Engineer: The target is a peroxidase-related enzyme: MAWIRTVDPEDAEGRLAEAYGWQARRLGRPTEFTMLGSLDADLVHARLQLYRASENVPSRLSGAQRLLISYLTSILNATPHCASLARTQLCGIGHDALVRALDQGDYSALDEADAGLARYVEKLTLHPGEMAEADVAALRAVGFDDLDILDANNQCAHLNYTNRVANGLGLLGEAAMDERSGDRVPG

The starting binder is a nanobody, numbered sequentially rather than by an antibody scheme: QVQLVESGGGLVQAGGSLRLSCAASGINLSYFGNGWYRQAPGKERELVAGISAGGDSTYYADSVKGRFTISRDNAKNTVYLQMNSLKPEDTAVYYCAAVPEIPDFYAYWGQGTQVTVSS

Backbone model:
């Protein structure tokens, strides 16, 4: 699965066991992404702290808008693990049409706010060196305030980071929903 | 709009049973891991029982194994916690959650239902 050595939950000690325990108390197990960092427990703790902070940003972004950012970033970076999880959650909350629009690169079917987010995410992901103040102004023009924009920027940048970690260390397969499989749930 | 609504809590004597229900709307529970969590005053919230998105794997905290059973009815979009042989230390607010299986996505939480076990 991973292309580098990782520490199984049963073998984790000290600060790594604390980090794995935090995630296990939330999810029943540490995730495969968390285990990718396991050779450096401080890195794992830092990643989990960022994840926790990102969950609690008090912006006006909806859950679907956060998933739009995550899904679009992941498909643009060809990261099937992260993309499949985001796709499943969007479908799970009734946003299949959004998934189809993003898959086709067709933002004209989206409302103004979602289309604005999609254009911002695409440019920030594919052309980060070309960002300009006008890109932020475009988000304001469709109703986002500065906290919303910070949240969208951070979510996109965090998923770009996450996508690179996953692809760069061999977490390449689509996530299994129901099973089994080799990279999946324990067992 | 996603909503998770717990019911079935209340006051019960030690040794008794309760069945908690969590009805979901705006979300398909079968696309998520589902869990029952509890939080006693002054303590951290803990996962008590979980069921995978596919329904084929379950998890139980050691303190409740053999006494609690999680199940899900996909047709009713509802997850249940059957709690038997209740003890005073099971007293807590119980929350249901639909929990994404990747760390970068938000969980959906109910508002909680109080369970009080008298000795």
């Amino acid at each position: 699965m991973a292309w580098i050595r990782t520490v199984d939950p049963e073998d984790a000690e000290g600060r790594l066991a604390e980090a794995y325990g935090w995630q296990a108390r939330r999810l029943g197990r540490p995730t495969e992404f968390t285990m990718l960092g396991s050779l450096d427990a401080d890195l794992v703790h830092a990643r989990l702290q960022l994840y926790r902070a990102s969950e609690n940003v008090p912006s006006r972004l909806s859950g679907a808008q956060r998933l739009l950012i995550s899904y679009l970033t992941s498909i643009l970076n060809a990261t099937p693990h992260c993309a499949s999880l985001a796709r499943t959650q969007l479908c799970g909350i009734g946003h299949d049409a959004l998934v189809r629009a993003l898959d086709q690169g067709d933002y004209s079917a989206l409302d103004e706010a979602d289309a604005g987010l999609a254009r911002y995410v695409e440019k920030l992901t594919l052309h980060p060196g070309e960002m300009a103040e006008a890109d932020v102004a475009a988000l304001r023009a469709v109703g986002f305030d500065d906290l919303d924009i910070l949240d969208a920027n951070n979510q996109c940048a965090h998923l770009n980071y996450t996508n690179r970690v996953a692809n760069g260390l061999g977490l390449l397969g689509e996530a299994a929903m129901d099973e089994r499989s080799g990279d999946r749930v324990p067992g | 709009q996603v909503q998770l609504v717990e019911s079935g809590g209340g006051l019960v004597q030690a040794g008794g049973s309760l069945r908690l229900s969590c009805a979901a709307s705006g979300i398909n529970l079968s696309y998520f891991g589902n869990g029952w969590y509890r939080q006693a005053p002054g303590k951290e919230r803990e996962l008590v029982a979980g069921i995978s998105a596919g329904g084929d794997s379950t998890y139980y905290a050691d303190s409740v194994k053999g006494r609690f059973t999680i199940s899900r009815d996909n047709a009713k979009n509802t997850v249940y916690l059957q709690m038997n042989s209740l003890k005073p230390e099971d007293t807590a607010v119980y929350y249901c959650a639909a929990v994404p299986e990747i760390p970068d996505f938000y969980a959906y939480w109910g508002q909680g239902t109080q369970v009080t076990v008298s000795s």

How does it sit?

Analyst: It has no reliable placement on the target. Every structure and ranking here is a prediction about the interface, unsupported by any experiment.

Engineer: What does V99E do, in the binder's CDR3?

Analyst: It ranks worse. A hydrophobic side chain becomes an acid, but neither version docks convincingly, so contacts cannot explain the drop.

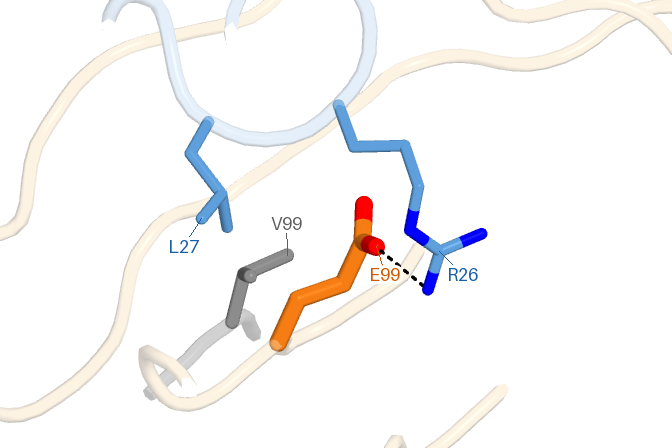
V99E near target R26 and L27, with the old side chain gray, the new one orange and target residues blue. In every panel, a dashed line is a polar contact in that particular model; the text counts only contacts that most of the models share.

Engineer: And A53P, in CDR2?

Analyst: That mutant ranks far better and becomes the incumbent, the design that further mutations build on. A definite pose appears, although P53 only grazes target L27 and D178. Proline restricts the backbone, so it may help by shaping the loop.

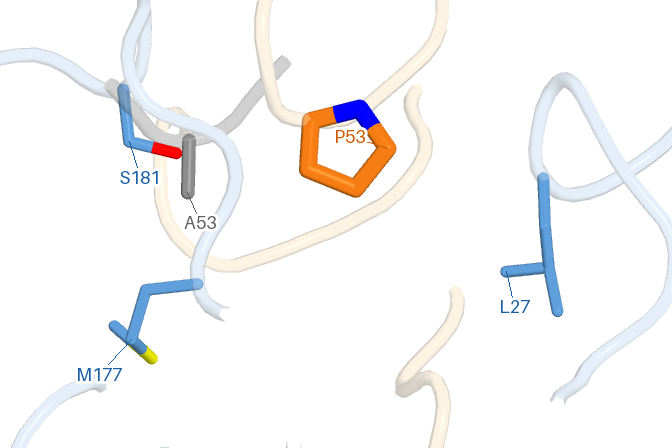
A53P with target L27, M177 and S181.

Engineer: What about G55E, in the same loop?

Analyst: Worse. Neither residue keeps a consistent contact with the target. The loop may need glycine's backbone freedom, but the contacts leave that open.

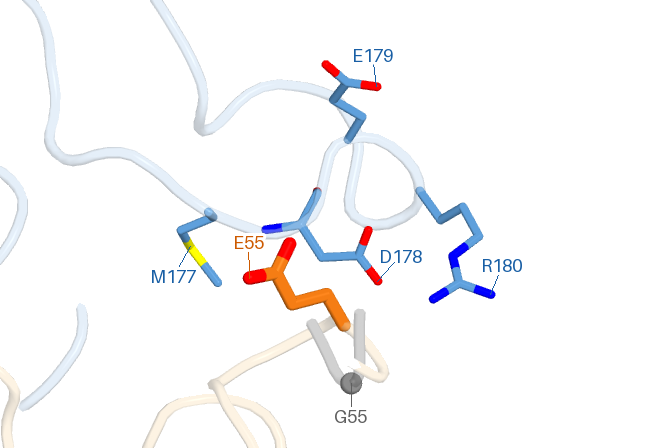
G55E near target D178, E179 and R180, with the old binder laid onto the new pose.

Engineer: Suppose N28E in CDR1 comes with E101G in CDR3?

Analyst: The pair ranks far worse and has no dependable pose. In the incumbent, N28 makes a backbone-to-backbone hydrogen bond with target G92, while E101 forms a salt bridge with target R29 and rests against L85. Losing that charge pair is a plausible cause, though neither mutation is isolated.

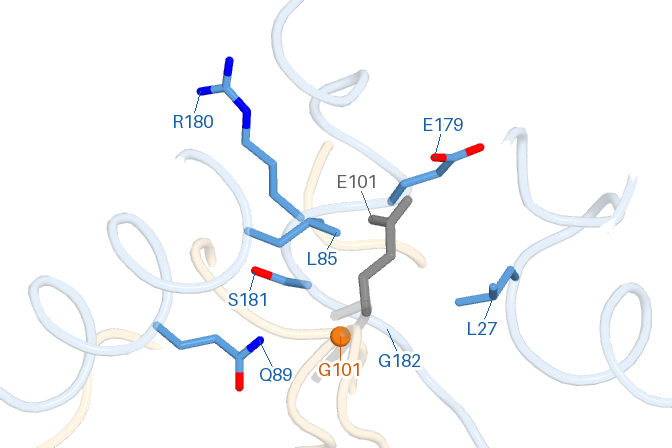
E101G with target L27, L85, Q89 and R180.

Engineer: How does D104E fare in CDR3?

Analyst: It ranks worse. The backbone hydrogen bond to target R66 survives, but the longer acid trades bonding and packing with target H158 for packing against L159. The pose shifts, and binder Y59 leaves target R25. The charge is unchanged, so reach seems to matter.

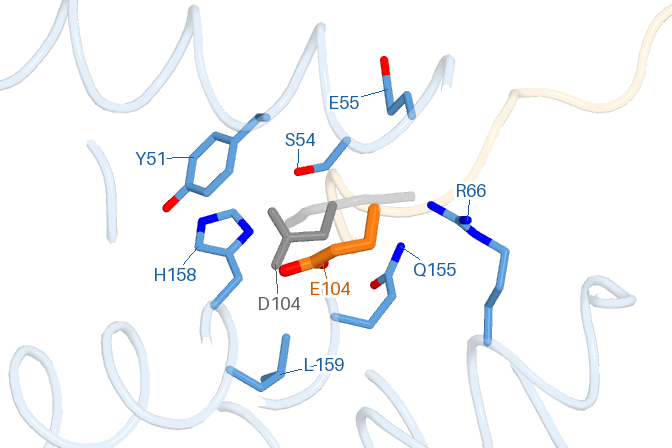
D104E among target R66, H158 and L159.

Engineer: And Y59H, in CDR2?

Analyst: This ranks worse than the incumbent. Tyrosine lies against target R25, whereas histidine meets G28 in a shifted pose, and binder I102 and D104 lose packing with target A86 and H158. The larger ring probably suits arginine's long side chain better.

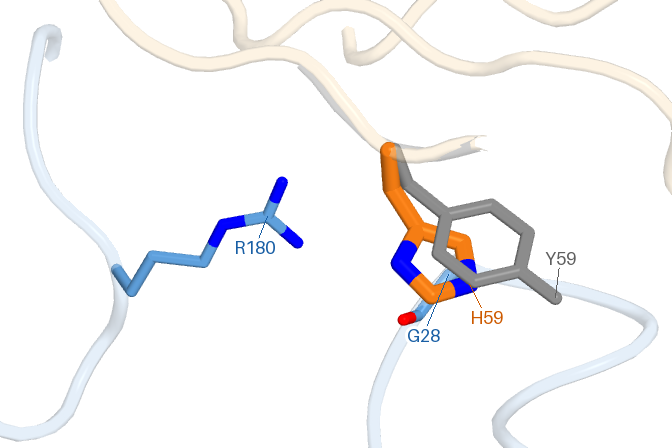
Y59H near target G28 and R180, with the old binder laid onto the new pose.

Engineer: What happens with G26R and S30T, both in CDR1?

Analyst: They rank better, and both carry forward. G26 only brushes target G92 and I93, while binder R26 bonds backbone to backbone with target P186. Position 30 moves its faint contact from target S181 to R180, and binder V99 gains packing against target R26. The new bond does not use arginine's charge, and the credit cannot be divided.

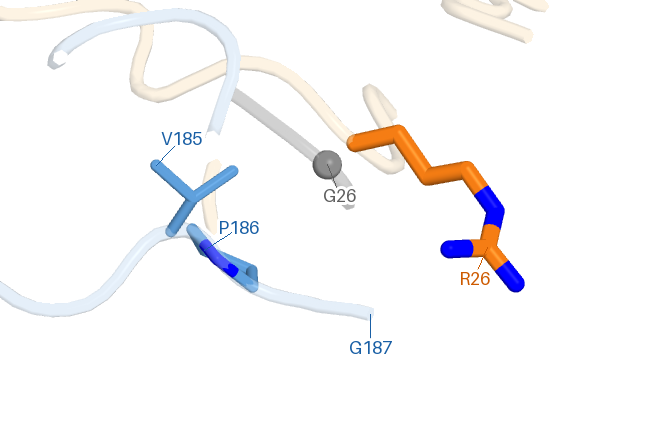
G26R beside target V185, P186 and G187.

Engineer: What if T30S restores the serine, alongside V99G?

Analyst: The mutant ranks worse. S30 skims target S181 again, and glycine has no side chain to replace valine against target R26. The pose moves, gaining some CDR3 packing but losing hydrogen bonds from binder Y31 and D104 to target Q89 and Q155.

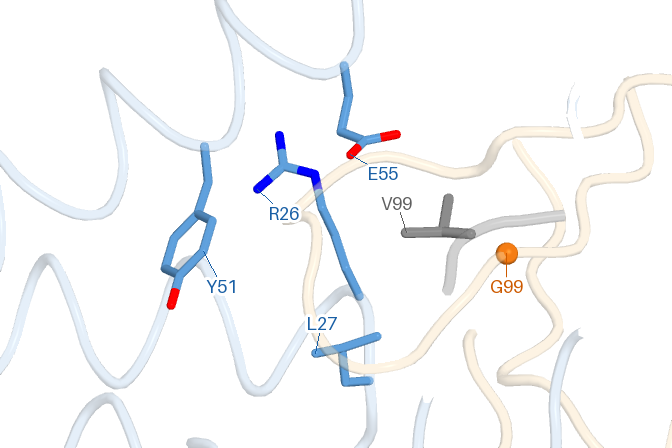
V99G with target R26, L27, Y51 and E55.

Engineer: And the reversions R26G and P53A together?

Analyst: Far worse. The binder no longer docks reliably, leaving no support for R26's bond to target P186 or P53's packing against target L27. That fits proline's earlier benefit, though both reversions may contribute.

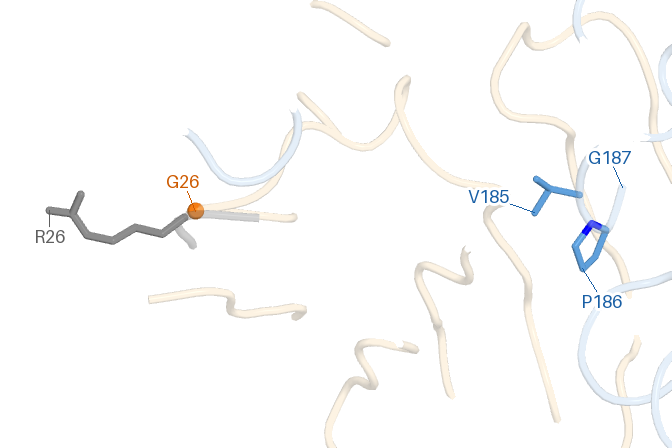
R26G beside target V185, P186 and G187.

Engineer: How about P53M, with Y108T in CDR3?

Analyst: This combination ranks far worse, with no credible pose. In the incumbent, P53 sits against target L27 and Y108 against target I93. Flexible methionine removes proline's constraint and threonine removes an aromatic surface, so either could be responsible.

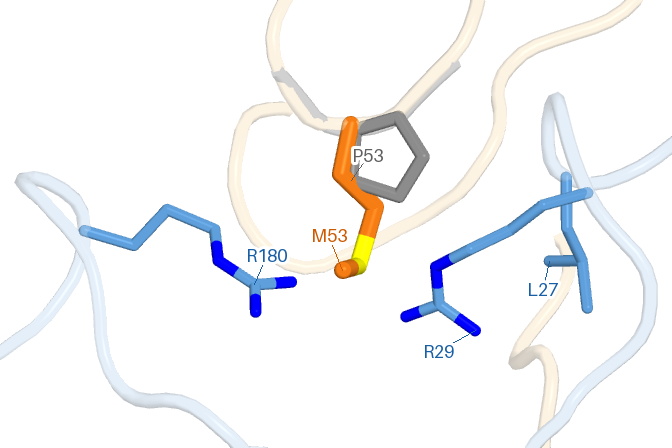
P53M near target L27, R29 and R180, with the mutant laid onto the earlier pose.

Engineer: What does D104E do on this incumbent?

Analyst: Again it ranks worse. Glutamate keeps the hydrogen bond with target H158 and reaches S54, but loses the backbone bond to Q155 and packing against L159. Since the H158 bond survives here, its loss cannot explain both results. The shorter aspartate seems simply to fit better.

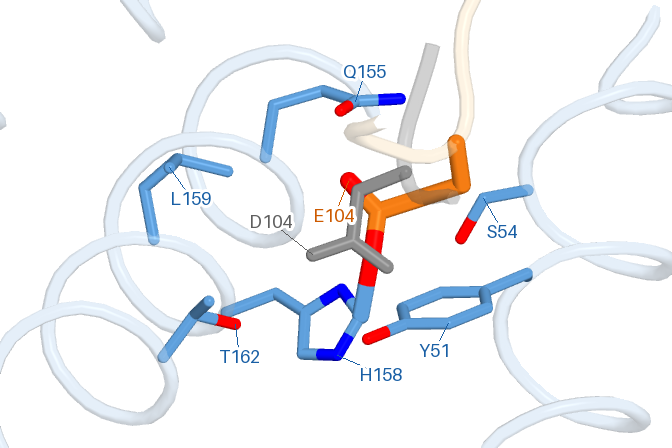
D104E among target S54, Q155, H158 and L159.

Engineer: And F32Y in CDR1, with Y59T?

Analyst: The ranking is far worse, and the placement becomes uncertain. F32 normally covers target Q89, G92 and I93, and Y59 meets target R25. An added hydroxyl may be awkward to bury on the first patch, or threonine too short for the second.

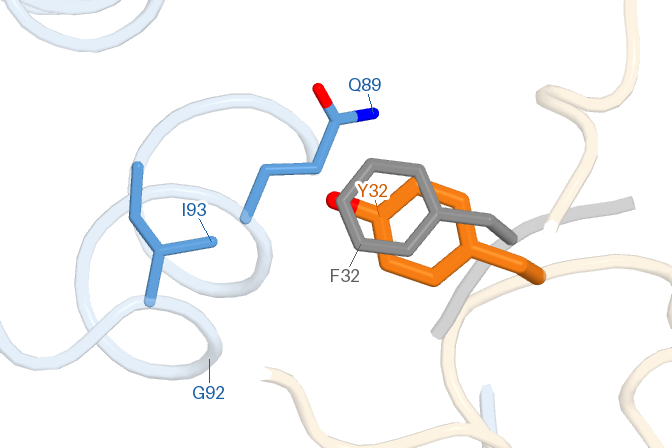
F32Y with target Q89, G92 and I93.

Engineer: What about P100V and E101Q, neighbors in CDR3?

Analyst: Together they rank worse. Valine packs against target Q89, which proline only grazes. Neutral glutamine meets target T31 but gives up salt bridges with R29 and R180. The pose shifts, and binder R26 and Y31 lose hydrogen bonds. The missing charge is a reasonable suspect, though unproven.

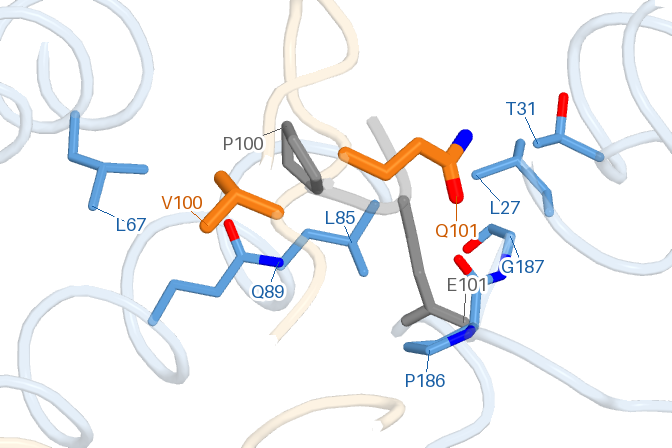
E101Q and P100V with target L27, T31, L85 and Q89.

Engineer: And N28T, in CDR1?

Analyst: It ranks about level, so the incumbent keeps N28. Threonine preserves the backbone bond with target G92, which needs no particular side chain. Binder R26 and N77 lose contact with target P186, and binder V99 with target R26, at no evident cost.

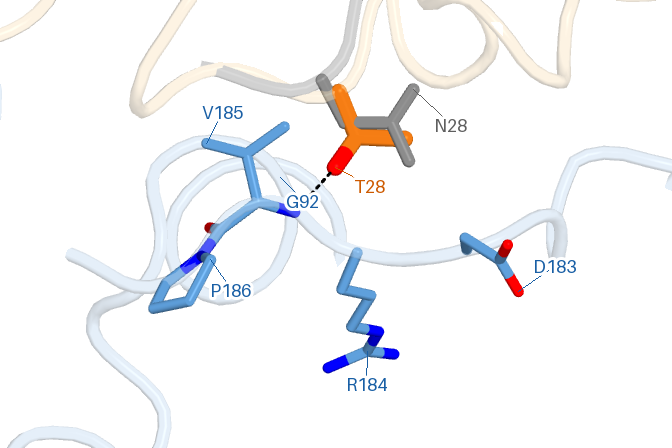
N28T near target G92, D183 and P186.

Engineer: How does P100F compare?

Analyst: It ranks far better and takes over as incumbent. Proline lightly touches target L27, Y51 and Q89, whereas phenylalanine presses against G63, L67 and Q89, apparently filling a partly hydrophobic space between helices. Binder G54 and E101 gain backbone hydrogen bonds to target R180 and Q89. Some contacts disappear, including binder P53's packing against target L27, which suggests that contact is dispensable.

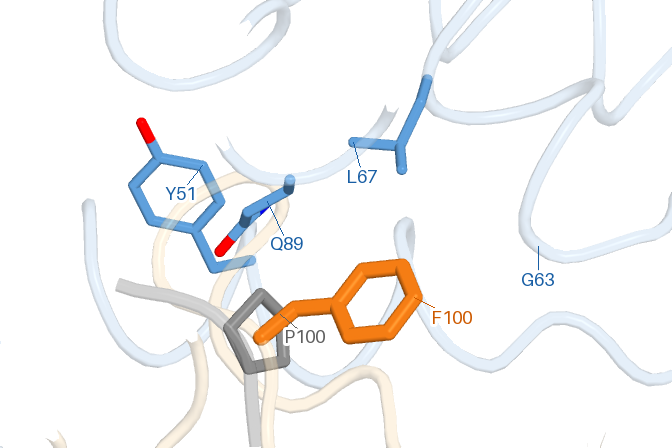
P100F among target Y51, G63, L67 and Q89.

Engineer: And F32I, with G50P in CDR2?

Analyst: That mutant ranks far worse. Isoleucine retains target Q89 but loses G92 and I93. G50 skims target R25, while P50 lies against G28. Binder G54 loses its bond to target R180, and binder V99 and F100 lose packing with target R26 and G63. Reduced aromatic coverage or a strained backbone could account for it.

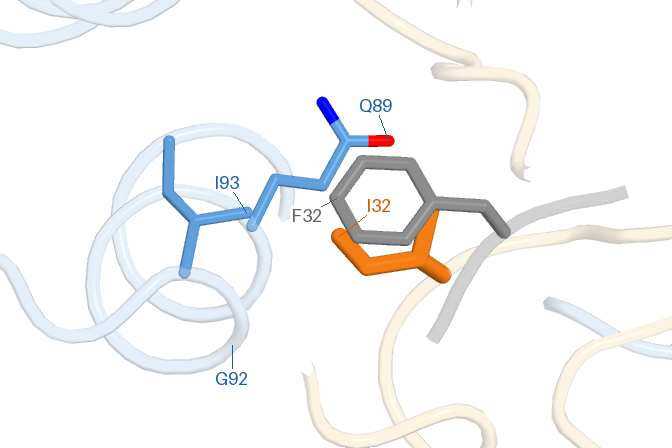
F32I with target Q89, G92 and I93.

Engineer: Which design is best overall?

Analyst: The one carrying G26R, S30T, A53P and P100F, which ranks far better than the start and has a confidently predicted interface: QVQLVESGGGLVQAGGSLRLSCAASRINLTYFGNGWYRQAPGKERELVAGISPGGDSTYYADSVKGRFTISRDNAKNTVYLQMNSLKPEDTAVYYCAAVFEIPDFYAYWGQGTQVTVSS

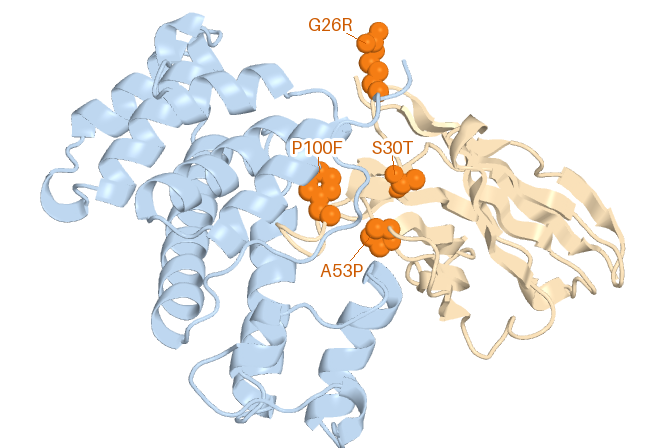
The whole final complex, with the target pale blue, the binder pale orange and side chains changed from the start as orange spheres.

Engineer: So what does this target want from a binder?

Analyst: The predictions favor aromatic and hydrophobic side chains against its helices. Binder Y31 and F32 cover the stretch from target T88 to I93, F100 reaches target G63 and L67, and I102 meets target C82, L85 and A86. Binder F105 lies among target W22, L48 and Y51, with Y106 against target E55 and R66. Of these, only positions 32 and 100 are tested by mutation.

They also favor acids facing the target's arginines: binder E101 pairs with target R29, and D104, in the final pose, with target R26. Proline at binder position 53 appears to support the pose, tyrosine suits 59, and R26 with T30 helps as a pair.

The changes to avoid are an acid at binder 55 or 99, a longer acid at 104 and histidine at 59. Replacing F32, removing E101's charge or putting proline at 50 also looks unfavorable for predicted binding, though that evidence comes only from paired mutations.